# Recognizing a VapC toxin with a helical minibinder

A tyrosine lies among phenylalanines and leucines on the surface of a type II toxin-antitoxin system VapC family toxin from Chloroflexus sp., in a patch bordered by arginines and acidic residues. This case follows a 93-residue minibinder directed at that site. All structures and binding effects described here are computed, not measured.

Target: MFTLDASVLMRRINARDPAAIVCDELLEAIRLKAIPLVEPLLVLPEVAGAFSRFFRDPMRGRVYADLLRDLPHTTYVPIDAALAQAAAELAADQFLRGADAVYAAVALRYDTTLVSLDDEHHRYLSGVIAVQTPAAALATLHGCGQVAV

Starting binder: KKKKEKKKLKKMLKKILKKFLKMLKKMYKKVEKSPGTPKHVKIMIAILEKDMNKKVNDDDDDDDKDDDEDDKDINKMYALIFIYKDLRLVVNR

Modelled complex:
Amino acid sequence: MFTLDASVLMRRINARDPAAIVCDELLEAIRLKAIPLVEPLLVLPEVAGAFSRFFRDPMRGRVYADLLRDLPHTTYVPIDAALAQAAAELAADQFLRGADAVYAAVALRYDTTLVSLDDEHHRYLSGVIAVQTPAAALATLHGCGQVAV
Amino acid sequence: KKKKEKKKLKKMLKKILKKFLKMLKKMYKKVEKSPGTPKHVKIMIAILEKDMNKKVNDDDDDDDKDDDEDDKDINKMYALIFIYKDLRLVVNR
């Protein structure tokens, strides 16, 4: 199971970013293999805003976020008091931005792998949760049929 | 060089968009008859149809386009393709 950082999802709309290609391949593999995703509900406003700015149109942002919510095999976790407290502790202890800490808190609670392109996530969250780059996550999916975990 | 590779890429992406546009038209007819389809799904089909038609009919042979405009066109075509793939999963779930 994966928790995808918002930048991994939004990298799909930036073809100039070299990481966009591997993020697209990862998302395709996740969709085709029906790999469970566990995402903070916060991902929806983040994606809505990014798509609204990309298309210069509020409707495209709102409608895509609604579509994302309907995707199969994806669980959206609301930020309750317990999750907010865990995120606050992770943010303080691991020097994370507040939004990033919410993704990390979801990954911790649900024992998922956080997929992130951010070097600080890899540096500070190492030893606290499982963190992979999109390339490493894709390689794990390709090897998943060979090595059971 | 780089401009030639982007022109070839745009041509390939347009072929994909033309294919998906035909599939979107079939999808809309199917969804239109289904009363259980959420409103945002119908809106997304209409948006993608409009945006894909715009990109398919765009003239790529305009040598006056700079590198930034080409990159924005490529980014939008990729975004439309990936939104379509998500839409297909939602409709066919």

Binder helix 2 lies along target R60, V63, Y64 and D66. Helix 3 runs from the target loop at N14–R16, across F51, F54 and F55, to R31 and P72. Each variant is compared with the parent sequence, meaning the best design so far.

## K85R

Where K85R is made, the binder's predicted affinity is preserved. Lysine in helix 3 rests against target E28 and forms a salt bridge with it. Arginine keeps the bridge, so either positive side chain appears to serve. The parent sequence is retained.

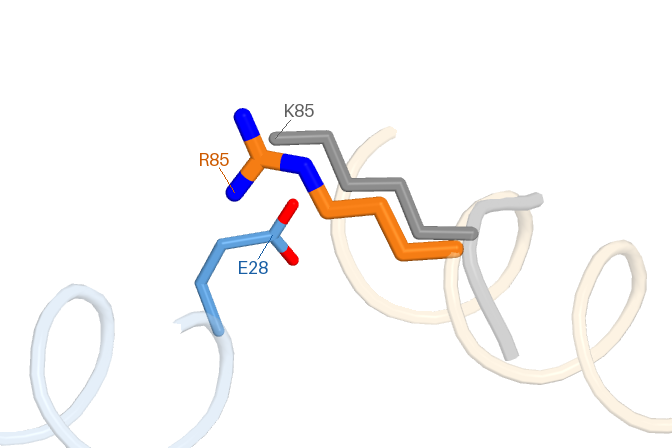
K85R beside target E28, with the old side chain gray, the new one orange and target residues blue. In every panel, a dashed line is a polar contact in that particular model; only those that persist from model to model count as bonds in the text.

## I47Q+D51Q+F82N

With I47Q+D51Q+F82N, the binder is predicted to bind far worse. In the parent sequence, I47 leans on target R60, D51 pairs with that arginine's charge, and F82 lies against target R12. Neutral amides remove both the charge and the nonpolar surfaces. The variant cannot be placed reliably on the target, and no single swap can be blamed. It is dropped.

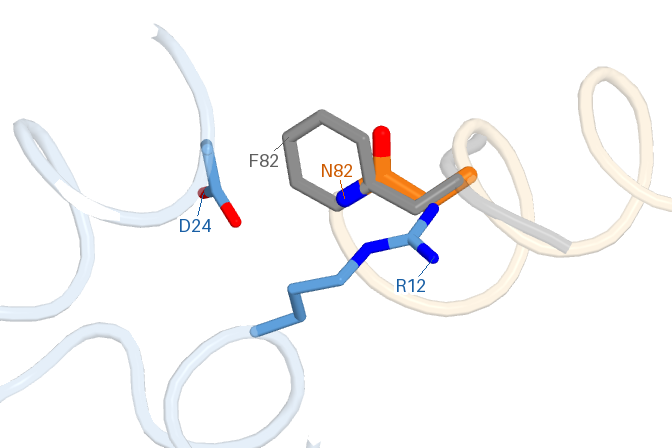
F82N near target R12 and D24, with the variant laid onto the earlier design's pose.

## L89Y

Upon L89Y, the modelled complex forms more readily. Leucine near the end of helix 3 touches target R31, L71 and P72, whereas tyrosine concentrates on R31 and P72. A flat aromatic ring suits both an arginine side chain and a proline ring, which may explain the gain. Binder K85 also picks up a salt bridge to target D24. This variant becomes the parent sequence.

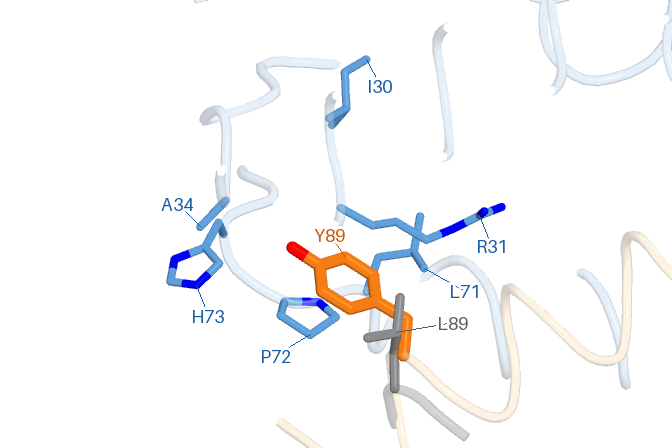
L89Y among target I30, R31, A34, L71, P72 and H73.

## M44L

The M44L variant is no different from the parent sequence in predicted binding. Methionine in helix 2 reaches target V63, Y64 and L67. The shorter, branched leucine gives up Y64 but still covers the other two, which is apparently enough. Methionine stays.

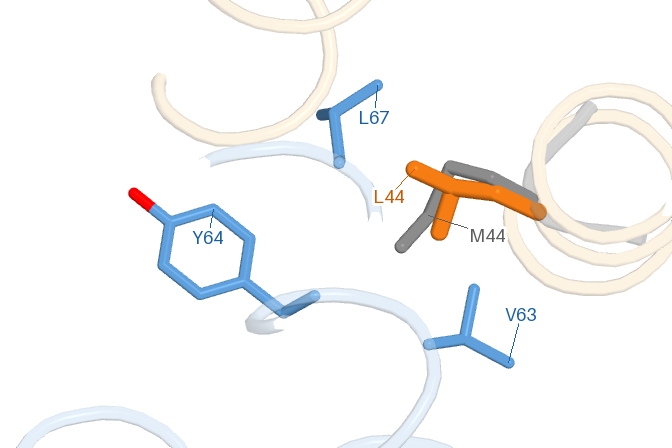
M44L facing target V63, Y64 and L67.

## D51Y+I74L+Y89F

D51Y+I74L+Y89F is expected to lower affinity sharply, and yields no trustworthy arrangement of the complex. The swaps remove the charge facing target R60, reshape a residue that only grazes target A15, and take the hydroxyl off the ring beside target R31 and P72. Losing D51 is the least conservative change and is shared with the earlier triple variant, making it a suspect, though an unproven one. None of these swaps is kept.

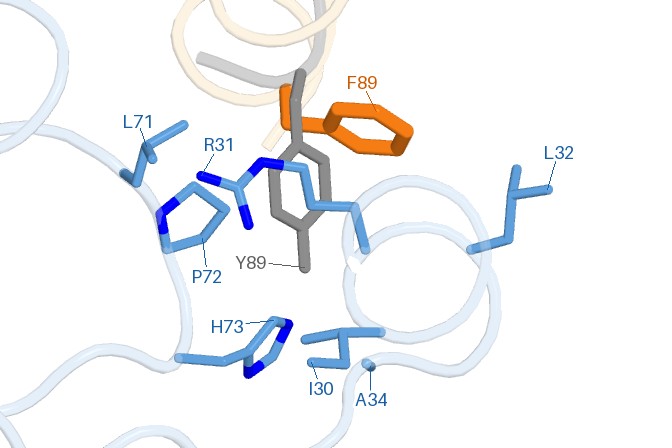
Y89F near target I30, R31, L32, A34, L71, P72 and H73.

## K76S+Y78K+I83L

K76S+Y78K+I83L seems, in the predictions, to hurt binding. Serine scarcely reaches target F54, against which the long lysine chain had rested. Lysine at 78 trades tyrosine's contact with target A15 for a glancing approach to R12 and A15, bringing positive charge near an arginine. Leucine at 83 keeps isoleucine's partners, target F51, F55 and Y64. The thinner contacts at 76 and 78 may account for the loss, but the swaps are not separated. The parent sequence stands.

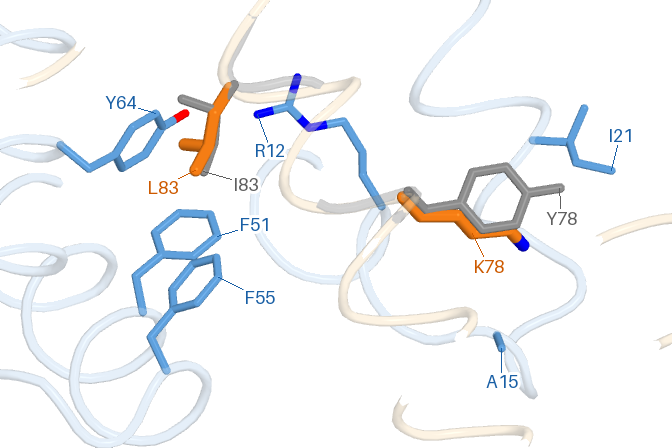
I83L and Y78K with target R12, A15, I21, F51, F55 and Y64.

## Y78N

Where Y78N is made, computed affinity holds steady. Asparagine keeps tyrosine's contact with target A15 and adds a hydrogen bond to the backbone of R12. Neighboring contacts rearrange, with binder K76 shifting from target F54 to F55, and the gains and losses seem to cancel. The swap is not adopted on its own.

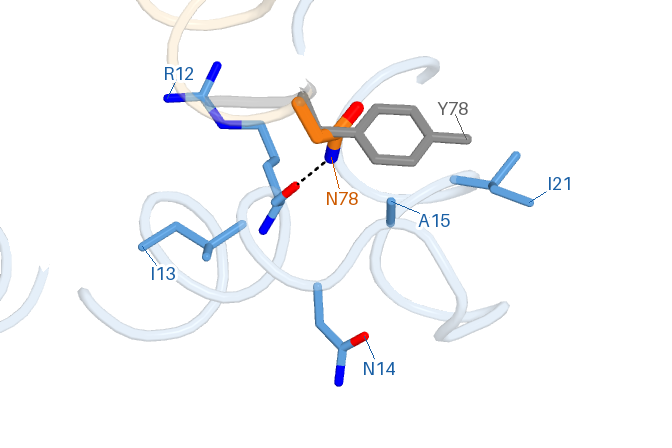
Y78N beside target R12, I13, N14, A15 and I21.

## K76I+Y78N+F82I

As for K76I+Y78N+F82I, the binder ends up with better predicted binding. Isoleucine at 76 meets target F54, as lysine did, but brings no charge to the aromatic patch. N78 touches target A15 and now hydrogen-bonds to the backbone of both R12 and I13. I82 retains phenylalanine's contacts with target R12 and D24 using less bulk.

Since Y78N alone makes no difference, the gain probably needs one or both isoleucines, perhaps by letting the asparagine settle against the target backbone. All three swaps enter the parent sequence.

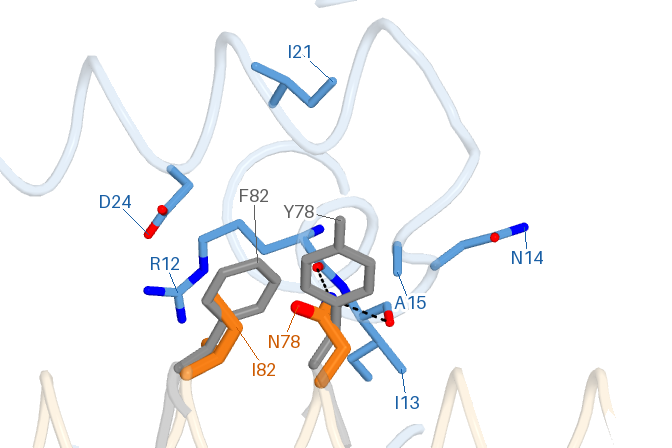
Y78N and F82I with target R12, I13, N14, A15, I21 and D24.

## D71M+N75D+K85R

Upon D71M+N75D+K85R, the modelled complex forms much less readily. Methionine touches target R16 but cannot replace aspartate's salt bridge. D75 takes up that bridge while losing asparagine's contact with target N14 and its hydrogen bond to the A15 backbone. R85 pairs with target D24 but not E28.

Binder I76 also leaves target F54, and N78 loses its bond to the R12 backbone. This suggests a disturbed fit along the loop, without identifying the swap responsible. The variant is discarded.

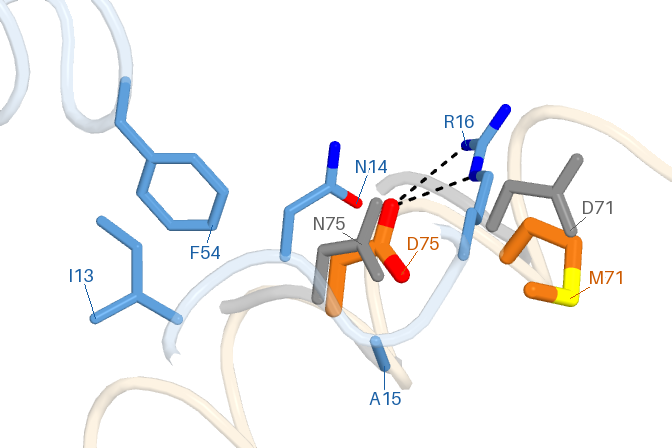
N75D and D71M near target I13, N14, A15, R16 and F54.

## D63A

The D63A variant matches the parent sequence in predicted binding. The position lies in a binder loop, where neither aspartate nor alanine has a lasting contact with the target, so its charge seems dispensable. Aspartate is left in place.

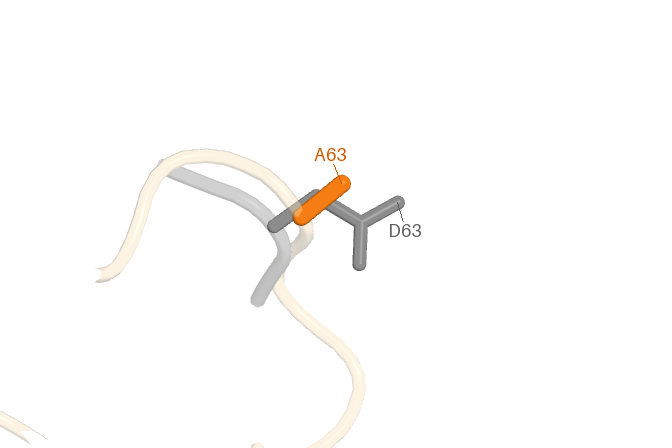
D63A, with no target residue close enough to be drawn.

## M44L+I47F+L80D

M44L+I47F+L80D is expected to reduce affinity greatly. L44 again lets go of target Y64, and F47 only brushes R60, which isoleucine had lain against. D80 forms a salt bridge with R60 but gives up leucine's contact with target F55. Helix 2 loosens as well, with binder H40 losing target D66 and I43 losing V63.

M44L was tolerated earlier, and a carboxylate beside an aromatic patch is costly to strip of water. L80D is therefore a plausible cause despite its new bridge, although it is not tested alone. The parent sequence is unchanged.

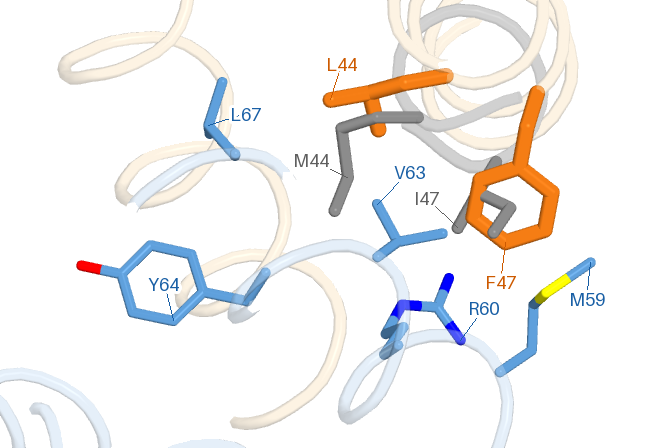
M44L and I47F facing target M59, R60, V63, Y64 and L67.

## A79V

A79V seems not to matter for predicted binding. Alanine in helix 3 touches target I13 and F54, and valine extends to F51 and F55 as well. Meanwhile, binder N78 loses its bond to the I13 backbone and N75 leaves target N14. The added bulk may cost as much at the loop as it gains among the rings. Alanine remains.

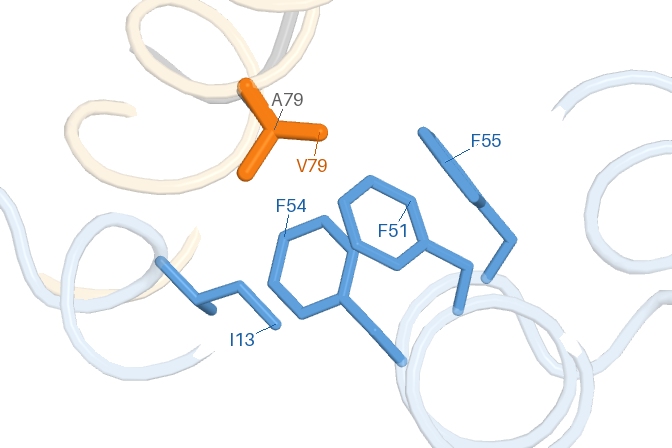
A79V among target I13, F51, F54 and F55.

## L9Y+M44L+K85R

Where L9Y+M44L+K85R is made, predicted affinity slips. Leucine in helix 1 rests on target R16, but tyrosine finds no stable partner, and binder K6 also leaves R16. L44 loses target Y64, and R85 keeps D24 while losing E28. M44L and K85R were each neutral in earlier parent sequences, which points toward L9Y, though small losses could also be adding up. The variant is set aside.

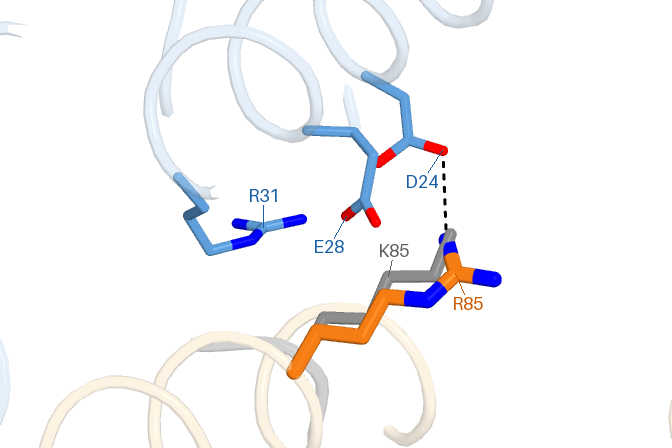
K85R near target D24, E28 and R31.

## N78D

As for N78D, the binder ends up binding worse in the model. Aspartate still touches target A15 and gains a salt bridge to R16, but the hydrogen bonds to the R12 and I13 backbone disappear. Asparagine's amide can donate hydrogen bonds to backbone carbonyls, whereas a carboxylate cannot. The new ion pair apparently fails to compensate, and asparagine is kept.

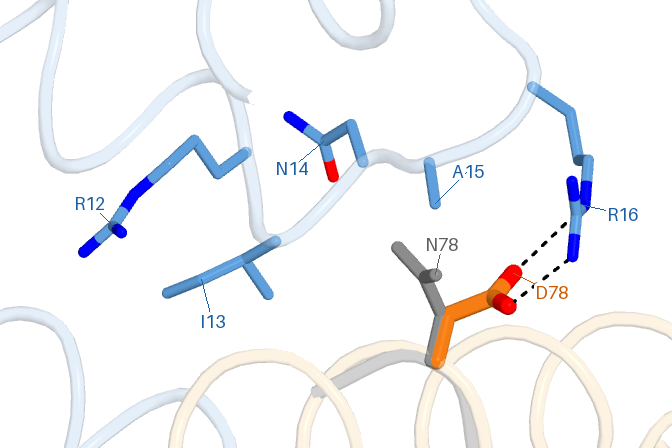
N78D beside target R12, I13, N14, A15 and R16.

## D51L

Upon D51L, the predicted complex forms far less readily. Leucine still touches target R60, but the salt bridge is gone. This single swap indicates that mere contact with the arginine is a poor substitute for charge pairing from this position. It also fits the large predicted losses in the variants carrying D51Q and D51Y. Aspartate stays.

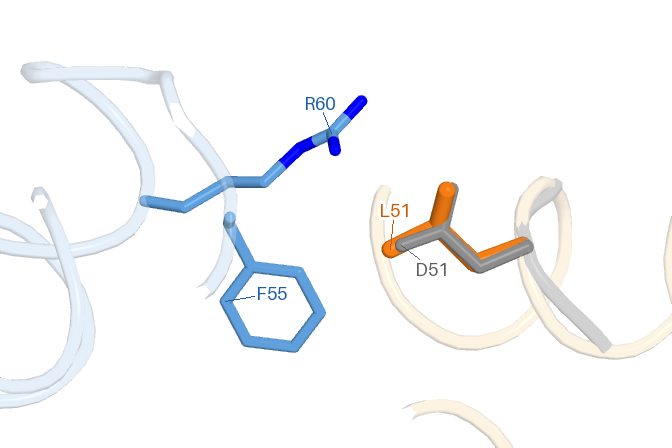
D51L near target F55 and R60.

## N75D

The N75D variant is about equal to the parent sequence in computed binding. Aspartate keeps the contact with target F54 and exchanges the N14 contact and A15 backbone bond for a salt bridge to R16. The trade appears even. It also suggests that the earlier loss with D71M+N75D+K85R arises from D71M or from the combination. The swap is not carried forward.

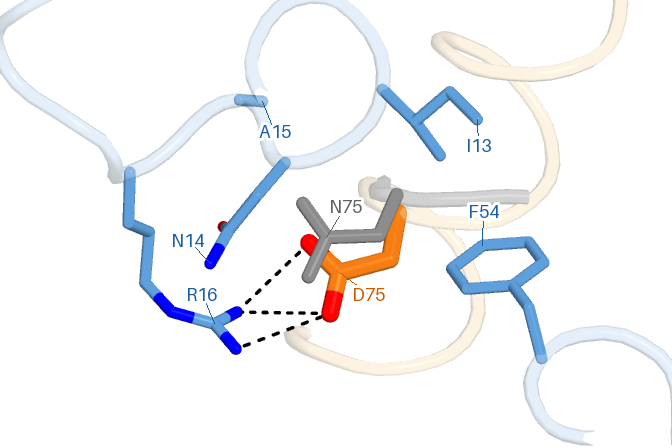
N75D with target I13, N14, A15, R16 and F54.

## I47F

I47F is expected to leave affinity intact. Isoleucine touches target R60, while phenylalanine spreads across M59, R60 and V63, so broader contact brings no evident benefit. Tolerance of this swap strengthens the case against L80D in the earlier triple variant. The parent sequence is retained.

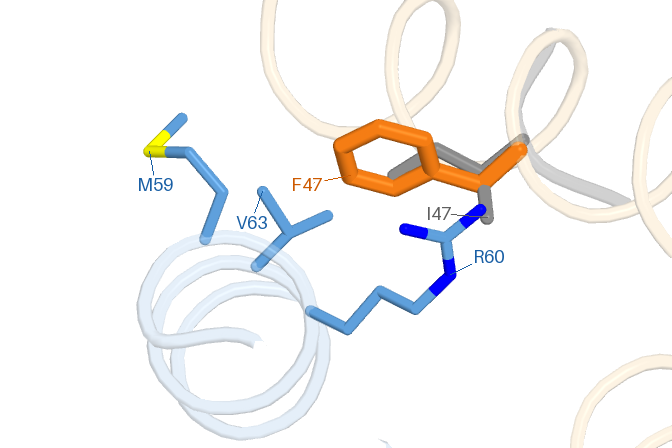
I47F against target M59, R60 and V63.

## The resulting binder

The best design is the starting binder with K76I+Y78N+F82I+L89Y. It is predicted to bind better than the start, and its interface is modelled with confidence.

Final binder: KKKKEKKKLKKMLKKILKKFLKMLKKMYKKVEKSPGTPKHVKIMIAILEKDMNKKVNDDDDDDDKDDDEDDKDINIMNALIIIYKDLRYVVNR

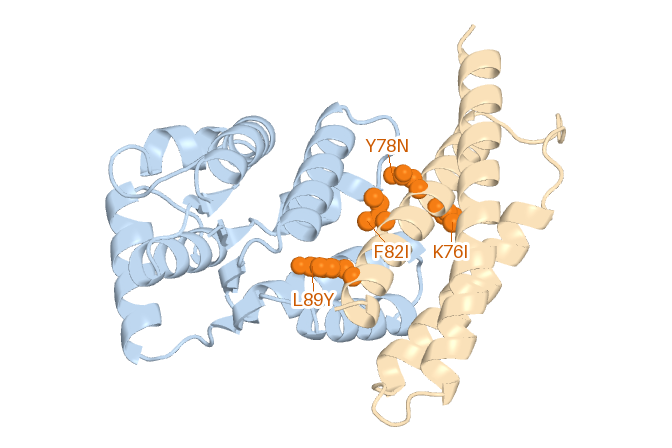
The whole final complex, with the target pale blue, the binder pale orange and side chains that differ from the start shown as orange spheres.

## What this target asks of a binder

The predictions favor a nonpolar center. Binder I76, A79, L80 and I83 cover the target's aromatic patch of F51, F54, F55 and Y64, while I43, M44, L87 and V90 cover the stretch from V63 to L71. Leucine at 44, phenylalanine at 47 and valine at 79 are each tolerated without predicted gain.

Around that center, the predictions favor specific partners. The clearest is aspartate at 51 for target R60. Tyrosine is preferred to leucine at 89, against target R31 and P72. Asparagine at 78 suits the backbone of target R12 and I13, in company with isoleucines at 76 and 82. Aspartate at 71 and leucine at 9 appear worth keeping for target R16, although that evidence comes only from combined swaps. Position 85 accepts lysine or arginine near the target's acidic D24 and E28.

The changes to avoid are neutralizing position 51, replacing the amide at 78 with a carboxylate and, less certainly, putting a charge at 80. In these models, a new salt bridge is no assurance of tighter binding when it displaces a backbone hydrogen bond or a well-matched nonpolar contact.